# Working through a minibinder for ribosomal protein L22

The target is bacterial 50S ribosomal protein L22: MTAKASHVLSSPRKTNLVLKSIVGKSATQTIKLLAILPKRAAEPITKLVKQAIGNAVSLHQASPDALIIDSAYATKGRTLKRAHIGGRGKTKPYERITSHLTLNLKSVVKSDTTKNTK

The starting design is an 88-residue minibinder: QFNLEEVKRELIIIAQEAYEEDPEEAYYLLKRIIRIAERAAKRSSGKNRKKLKKLIRKLKRLLKKYKSSSSDERFLIIIEILDEIALL

Predicted complex (target, then binder):
């Protein structure tokens, strides 16, 4: 049960640390933790977790209470070239790092033969 | 009258500040969290006091680890402290 977000304006270093901290937690515990983090850091991850829960419920009839964060990571995305727009006749270039976020859920409900891969 | 939820909210605010700070500055904020929790435990009784004492033991252990940890490990410890306070 996977959710992905691309071109998120966040640093992969801090984002990966937050993602590392949520692996192994239930989806419910994860939402509670994200609610108390600074909003700027938590917002993209919260959206991703909620999307993954929605996918699991909609596509696999999973119970949200049985969902665990199986894996979560950020990889470096494109570096966006930006400019300061402050009324200057000429813009000043700078770079913004983007990230690709990937999050996978698993259900703790036993399944003998059919493993859910999505 | 003692209000555990008010203490929890105060601790979360300070822990959120620690999240945003340099690791060295964050250390002093984490020490302040422990002091506030200790004062709150003295003002409380019964189940609330037991919860606060349990939290204080966990926080002191985490702060000890913090001193000998790398920058990334320190950040993870701050997140763990936030998580522990949220369970209060």
């Amino acid at each position: 049960m996977t959710a992905k977000a691309s071109h998120v304006l966040s640093s992969p270093r801090k984002t990966n640390l937050v993602l590392k901290s949520i692996v192994g937690k239930s989806a419910t515990q994860t939402i509670k933790l994200l609610a108390i983090l600074p909003k700027r850091a938590a917002e993209p991850i919260t959206k991703l977790v909620k999307q993954a829960i929605g996918n699991a419920v909609s596509l696999h009839q999973a119970s949200p209470d049985a969902l665990i964060i199986d894996s979560a990571y950020a990889t470096k995305g494109r570096t966006l070239k930006r400019a300061h727009i402050g009324g200057r006749g000429k813009t000043k270039p700078y770079e913004r790092i983007t990230s690709h976020l990937t999050l996978n859920l698993k259900s703790v409900v036993k399944s003998d033969t059919t493993k859910n891969t999505k | 009258q003692f209000n555990l939820e008010e203490v929890k909210r105060e601790l979360i605010i300070i822990a959120q500040e620690a999240y945003e700070e340099d690791p060295e500055e964050a250390y002093y904020l984490l020490k302040r969290i422990i002091r506030i929790a200790e004062r709150a435990a003295k003002r409380s009784s019964g189940k609330n006091r037991k919860k606060l004492k349990k939290l204080i033991r966990k926080l002191k252990r985490l702060l000890k680890k913090y001193k000998s940890s790398s920058s990334d490990e320190r950040f993870l410890i701050i997140i763990e402290i936030l998580d522990e306070i949220a369970l209060l």

The site on the target is mostly helical. It offers the nonpolar side chains of L17, V18, L33 and I36, followed by L37 and P38 in a loop, alongside the positively charged R13, K14, K20 and K25. The binder meets this surface with its helices 1 and 4.

All structures and binding effects described here are computed, and none has been measured. Each step mutates the baseline, meaning the best binder design so far, and is judged against it.

## Step 1: D72S+A86K

In binder helix 4, D72 forms a salt bridge with target R13 and rests against L17, while A86 only grazes target I36. Does D72S+A86K reduce the binder's affinity for the target?

Yes, predicted affinity drops sharply, and the pair is discarded. The variant has no reliable bound structure. Serine gives up the salt bridge and lysine adds positive charge near an already positive surface, so either could be responsible.

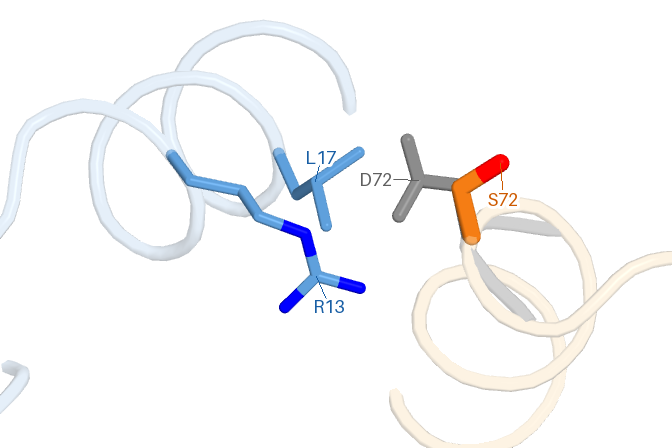
D72S overlaid on the baseline's pose near target R13 and L17, with the old side chain in gray, the new one in orange and target residues in blue. Here and below, any dashes link polar atoms that lie close in one sampled model; the description keeps to bonds found in a majority of the models.

## Step 2: F75Y+L82I

Also in helix 4, F75 lies against target K14, L17 and V18, and L82 touches target I36. Is binding impaired by F75Y+L82I?

Yes, modelled binding is severely impaired, and the baseline stands. The variant cannot be placed on the target with confidence. Tyrosine may push a hydroxyl into a nonpolar contact, or isoleucine's branch near the backbone may fit poorly; the two effects cannot be separated.

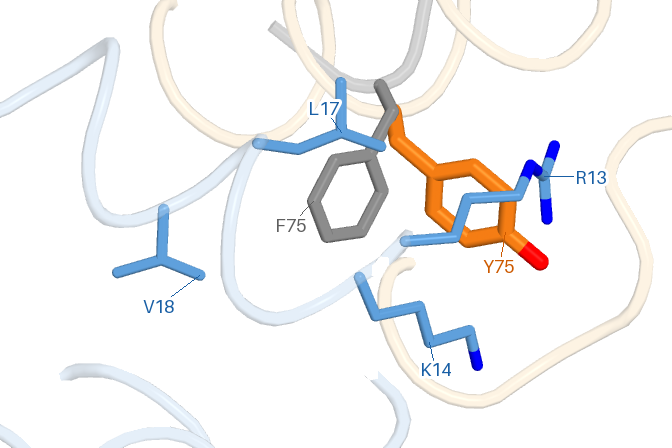
F75Y beside target R13, K14, L17 and V18.

## Step 3: D83N

Binder D83, in helix 4, makes a salt bridge with target K25 and contacts L33. How would you expect D83N to affect complex formation?

Complex formation is predicted to be disfavoured, so D83 stays. No dependable pose emerges. Asparagine has nearly the same shape but no charge, so it probably loses the attraction to K25 and offers nothing in exchange.

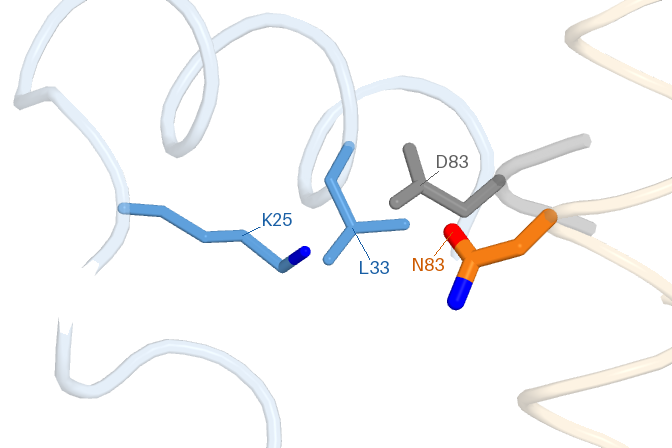
D83N with target K25 and L33.

## Step 4: S71E+F75L

On helix 4, S71 just brushes target R13, while the F75 ring covers target K14, L17 and V18. Is the S71E+F75L variant a stronger binder?

No, it is predicted to be weaker and is set aside. Its position on the target is uncertain. Glutamate could in principle pair with R13, but leucine may cover less surface than the ring does. Neither mutation is tested alone here.

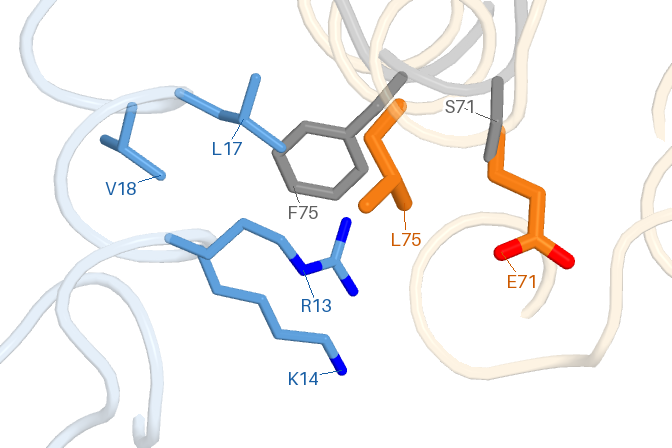
S71E+F75L near target R13, K14, L17 and V18.

## Step 5: I79T

Binder I79 sits midway along helix 4, against target V18, S21 and L33. What happens to affinity when I79T is introduced?

Computed affinity falls steeply, and I79 is retained. There is no trustworthy complex to inspect. Threonine keeps the branched shape but is smaller and more polar, which probably suits this largely hydrophobic patch poorly.

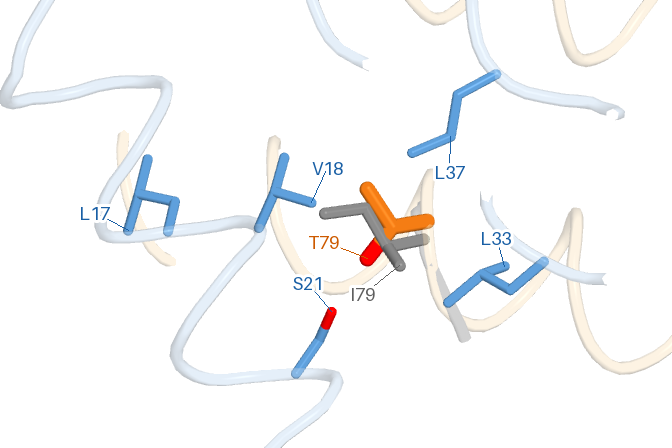
I79T among target L17, V18, S21, L33 and L37.

## Step 6: Q16E

In binder helix 1, Q16 forms a hydrogen bond to the backbone of target I36. What's the verdict on Q16E?

Unfavourable, with much weaker predicted binding, so the baseline is unchanged. No convincing pose is found. Glutamine's amide can donate a hydrogen bond to a backbone carbonyl, whereas charged glutamate cannot, which may explain why so similar a shape fares so differently.

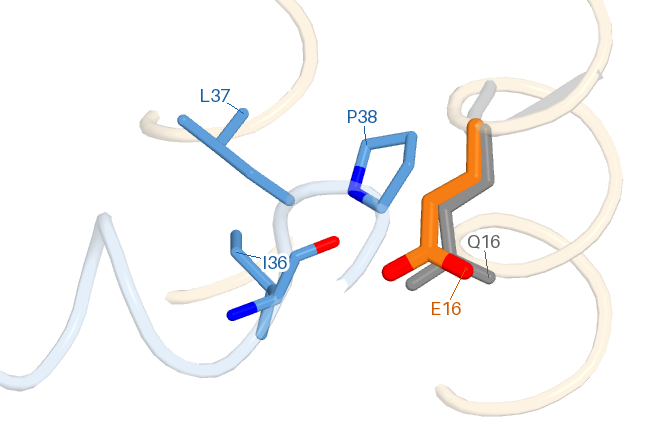
Q16E overlaid on the baseline's pose, beside target I36, L37 and P38.

## Step 7: Q16I

Here the same glutamine, bonded to the backbone of target I36, becomes a hydrophobic residue. Does Q16I reduce affinity for the target?

Yes, affinity is predicted to decrease, and Q16 stays. The bound arrangement is again uncertain. Isoleucine's side chain cannot form hydrogen bonds, and any nonpolar contact it offers apparently fails to make up for that.

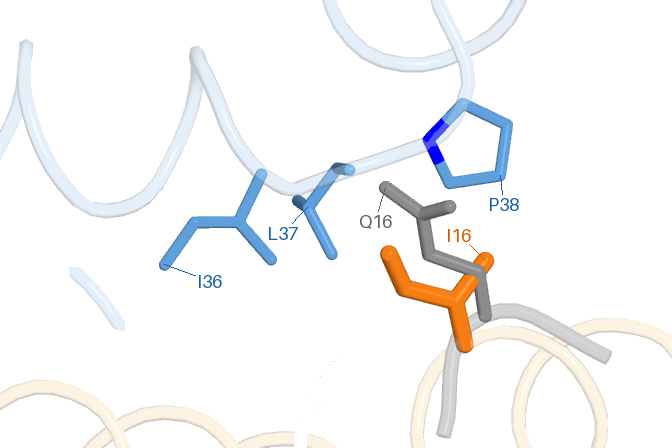
Q16I next to target I36, L37 and P38.

## Step 8: D83F+L87Q

Binder D83 pairs with target K25 and touches L33. A turn further along helix 4, L87 has no consistent contact with the target. Is binding impaired by D83F+L87Q?

Not at all; predicted binding is greatly enhanced, and this variant becomes the baseline. F83 nestles against target I22, K25, L33 and L37, and Q87 reaches L33. Binder A86 gains contact with target I36, while binder E20, F75 and I79 lose their contacts with target P38, V18 and S21, respectively.

A broad hydrophobic contact plausibly more than repays the lost salt bridge, as asparagine in step 3 could not. Q87 may also contribute, so the credit belongs to the pair.

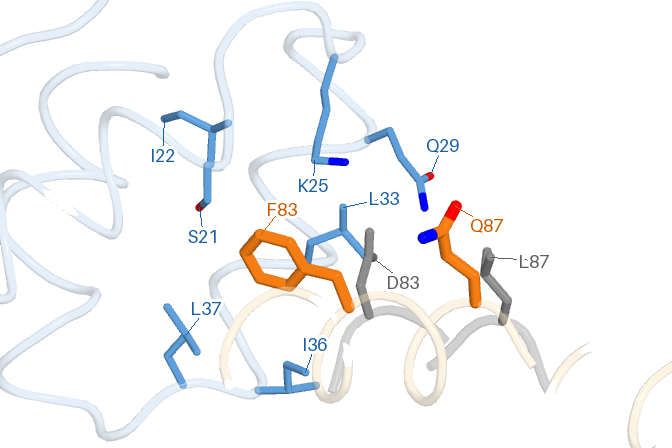
D83F+L87Q with target S21, I22, K25, Q29, L33, I36 and L37.

## Step 9: E20G+L82F

In the new baseline, E20 of helix 1 forms a salt bridge with target R40, and L82 still touches target I36. What outcome would you predict for E20G+L82F?

Complex formation is predicted to be strongly disfavoured, and neither mutation is kept. G20 makes no lasting contact, while F82 spreads over target I36, L37 and P38. Binder F75 and F83 pick up target V18 and S21, but binder Y19 loses target L37 and Q87 loses target L33.

Glycine removes the salt bridge and may loosen the helix, and the bulky ring may displace its neighbours. Wider contact at one position need not improve the whole interface.

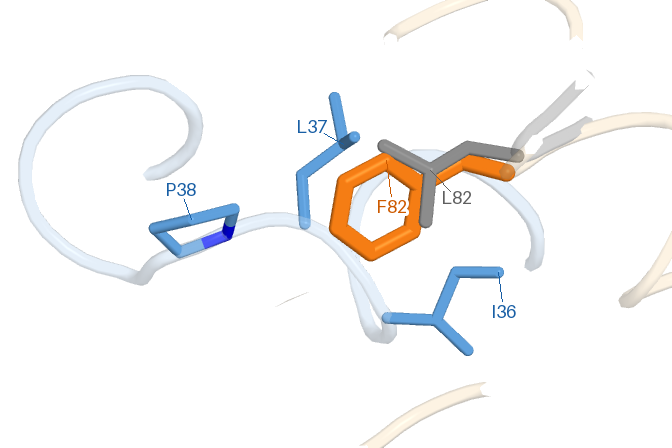
L82F beside target I36, L37 and P38.

## Step 10: E20Q+L76I

Binder E20 pairs with target R40, and L76 in helix 4 leans on target L17 and K20. Is the E20Q+L76I variant a stronger binder?

No, it is modelled as a weaker binder and is dropped. Q20 only skims target P38, while I76 keeps both of leucine's partners. The lost charge pair is a plausible cause, though isoleucine's lower preference for helices could matter too.

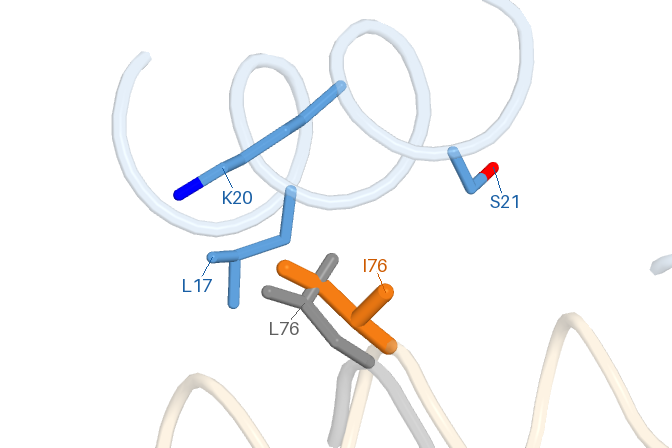
L76I with target L17, K20 and S21.

## Step 11: E20W+D72F

Binder E20 and D72 form salt bridges with target R40 and R13, respectively, and D72 also touches target L17. What happens to affinity with E20W+D72F?

Predicted affinity falls a long way, so both acidic residues stay. The variant finds no well-defined pose. Losing both salt bridges, accommodating two large rings, or both could account for this. Trading an acid for an aromatic residue, as in step 8, is evidently no general recipe.

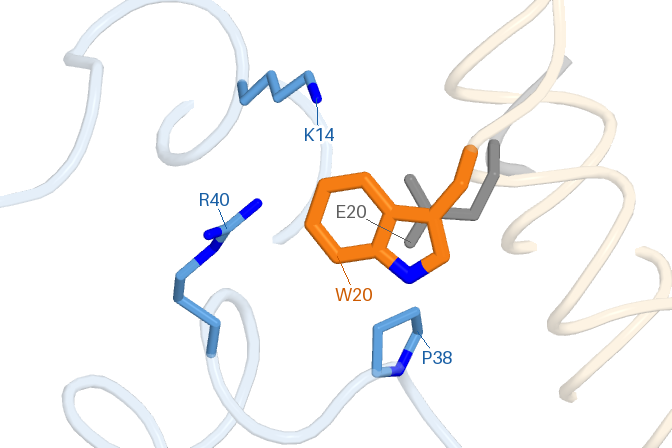
E20W near target K14, P38 and R40.

## Step 12: F75M

In this baseline, binder F75 rests on target K14 and L17. What's the verdict on F75M?

Unfavourable: computed binding is far weaker, and F75 remains. M75 touches the same residues, and new contacts even appear from binder Y19, I79 and F83 to target K14, L17 and S21, respectively. These contacts do not explain the loss. Perhaps a flat, rigid ring fills the space better than a flexible chain.

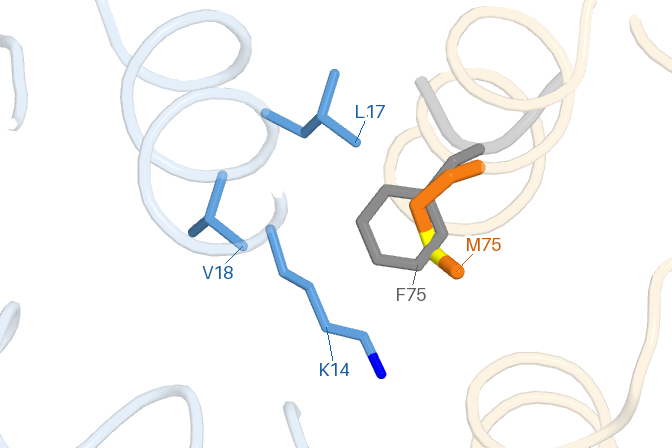
F75M against target K14, L17 and V18.

## Step 13: L82M

Binder L82 contacts target I36, just before the target's loop. Does L82M reduce the binder's affinity?

No, predicted affinity increases, and L82M joins D83F+L87Q in the baseline. M82 reaches both I36 and L37 of the target. Binder Q16 adds a hydrogen bond to the backbone of target L37 and settles against L37 and P38, although binder F83 loses L37.

Unbranched, flexible methionine probably adapts to this edge of the loop. Isoleucine and phenylalanine may be less accommodating, but each came with a second mutation.

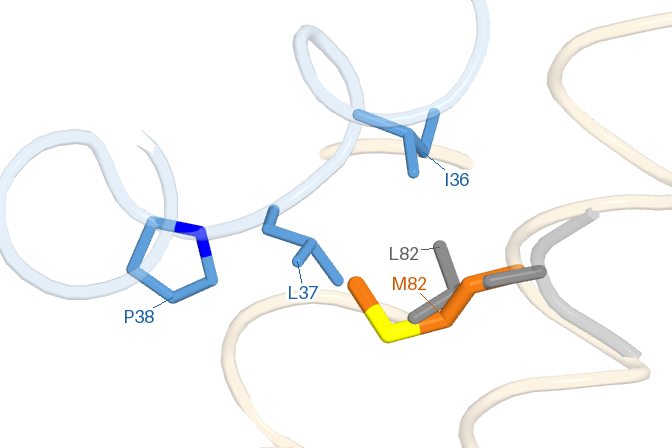
L82M alongside target I36, L37 and P38.

## Step 14: E20N

Binder E20 now lies against target P38, without its earlier salt bridge. Is binding impaired by E20N?

No, predicted binding is preserved, but with no clear gain the baseline keeps E20. N20 lightly brushes target K14 and P38, and binder Q16 loses its hydrogen bond and packing with target L37. With no salt bridge to break in this baseline, there may be little to lose at position 20.

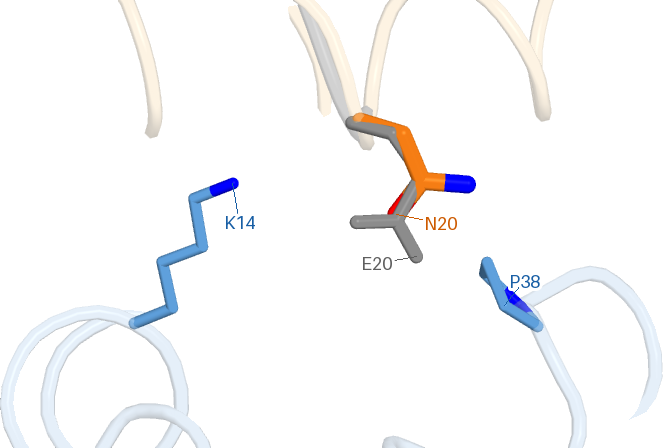
E20N near target K14 and P38.

## Step 15: Q16R

Binder Q16 hydrogen-bonds to the backbone of target I36 and L37 and lies against L37 and P38. Can you predict the effect of Q16R on complex formation?

It is predicted to leave complex formation essentially unaffected, and Q16 is kept. R16 bonds to the backbone of target A35 and I36. Arginine and glutamine both have side chains that donate hydrogen bonds, unlike glutamate and isoleucine, which suggests that a donor is what this position needs.

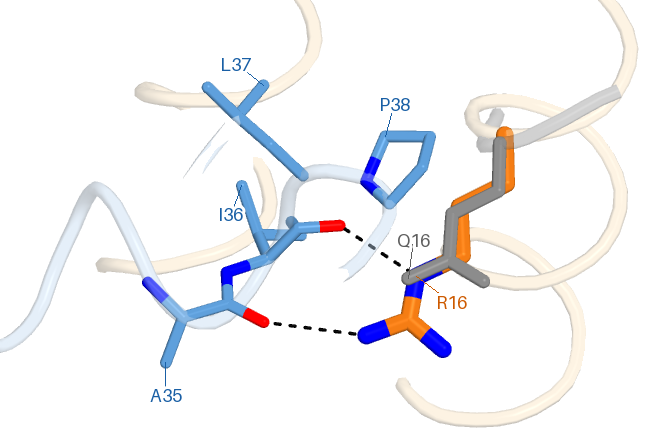
Q16R with target A35, I36, L37 and P38.

## Step 16: K31R

K31 sits in binder helix 2 and makes no regular contact with the target. Is the K31R variant a stronger binder?

No, it is expected to bind about as well, and it is not adopted. R31 also stays off the target. A hydrogen bond appears between binder Q87 and target Q29, with no evident benefit. Keeping the same charge away from the interface probably changes little.

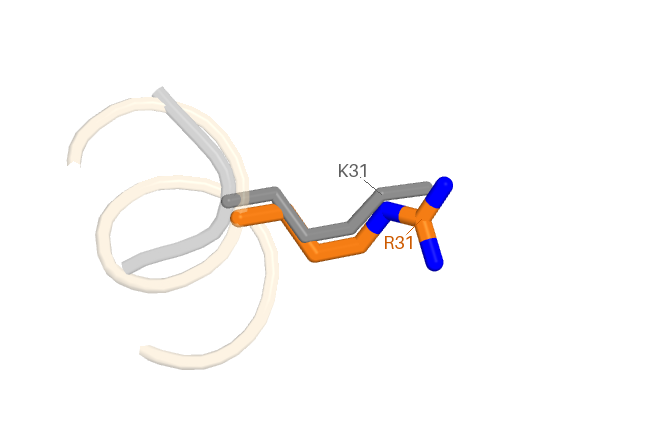
K31R, with no target residue near enough to draw.

## Step 17: E10R+F75M

E10 in binder helix 1 has no stable partner on the target, while F75 now touches target K14, L17 and V18. What happens to affinity when E10R+F75M is introduced?

Modelled affinity falls, and the baseline holds. R10 finds no partner either, and M75 keeps K14 and L17 but loses V18. Binder L76, I79 and F83 gain target K20, L17 and S21, respectively, while binder Q16 loses its hold on target L37 and P38.

Step 12 makes F75M the likelier cause. The smaller loss here cannot be credited to E10R, because the baseline also differs.

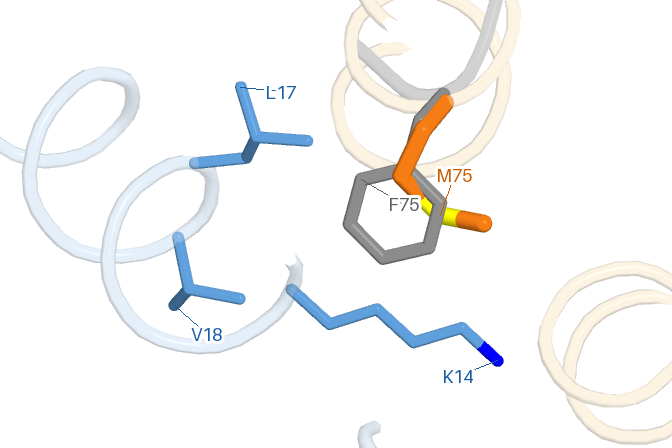
F75M beside target K14, L17 and V18.

## Step 18: I81V

Although it belongs to helix 4, binder I81 makes no persistent contact with the target. What's the verdict on I81V?

Neutral: predicted binding is about the same, and I81 stays. V81 likewise has no target partner. Binder Q16 loses its contacts with target L37, and binder S71 loses a hydrogen bond to target R13, which suggests that these particular interactions contribute little.

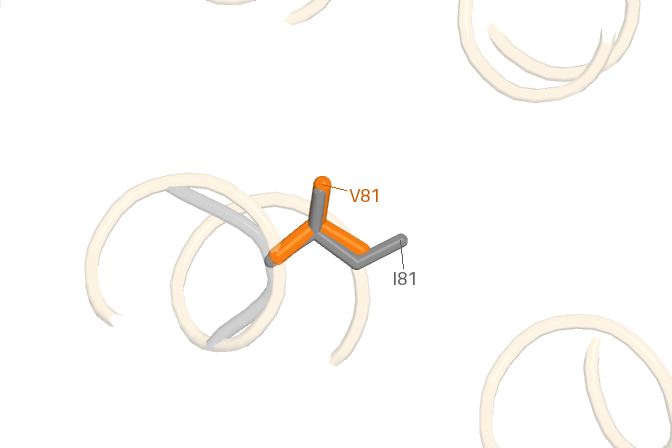
I81V, with no target residue within drawing range.

## Step 19: I79A

In the current baseline, binder I79 makes its steady contact with target V18. Does I79A reduce affinity for the target?

Yes, predicted affinity decreases greatly, and the mutation is rejected. No credible bound structure results. Alanine probably leaves a gap in the middle of the interface. Since it is nonpolar and still fares badly, as threonine does, lost bulk is a likely common cause.

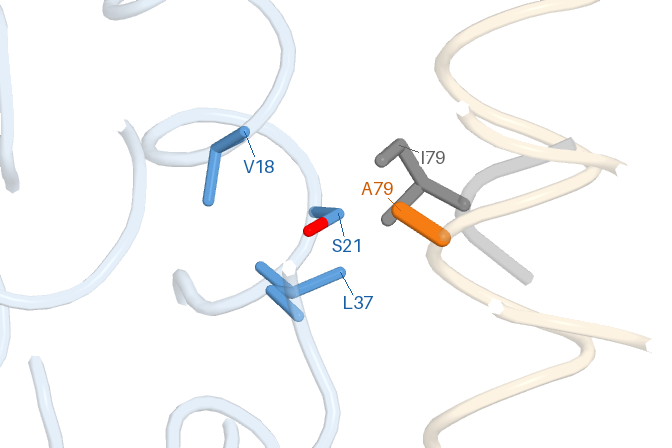
I79A near target V18, S21 and L37.

## What this target wants from a binder

The best design is the baseline from step 13, which carries D83F+L87Q+L82M and is predicted to bind far better than the starting design.

Its sequence is: QFNLEEVKRELIIIAQEAYEEDPEEAYYLLKRIIRIAERAAKRSSGKNRKKLKKLIRKLKRLLKKYKSSSSDERFLIIIEIMFEIAQL

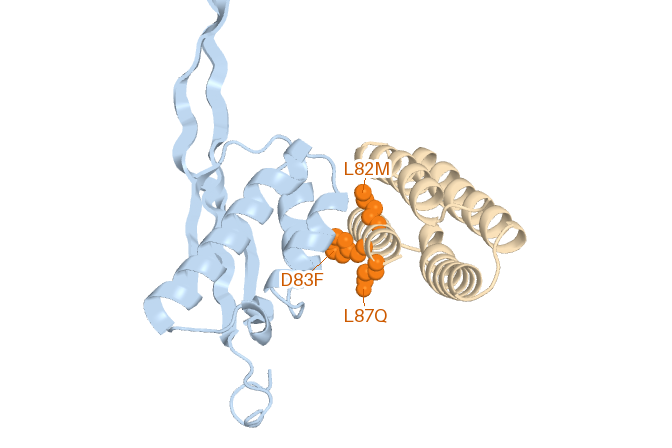
The whole final complex, with the target in pale blue, the binder in pale orange and the side chains of M82, F83 and Q87 as orange spheres.

The predictions favour a full hydrophobic face on binder helix 4. They prefer phenylalanine at 75 over target K14, L17 and V18, the bulk of isoleucine at 79 against target V18, and flexible methionine at 82 beside target I36 and L37. Phenylalanine at 83, which finally covers target I22, K25, L33 and I36, is favoured together with glutamine at 87. Binder I12, I85 and A86 also surround target I36, and binder Y19 spans target K14, L37, P38 and A41, though no step isolates their roles.

Around this face, the predictions favour a hydrogen-bond donor at binder position 16, either glutamine or arginine, for the target backbone near I36. They also support keeping binder D72 opposite target R13, although it is only ever changed as part of a pair. Position 20 tolerates asparagine in the final baseline, and conservative mutations at 31 and 81 make little difference.

The changes they advise against are shrinking I79, replacing F75 with methionine, removing the donor at 16, and giving up a salt bridge without new packing in return. Tyrosine or leucine at 75 and isoleucine or phenylalanine at 82 also look unpromising, on the less certain evidence of paired mutations.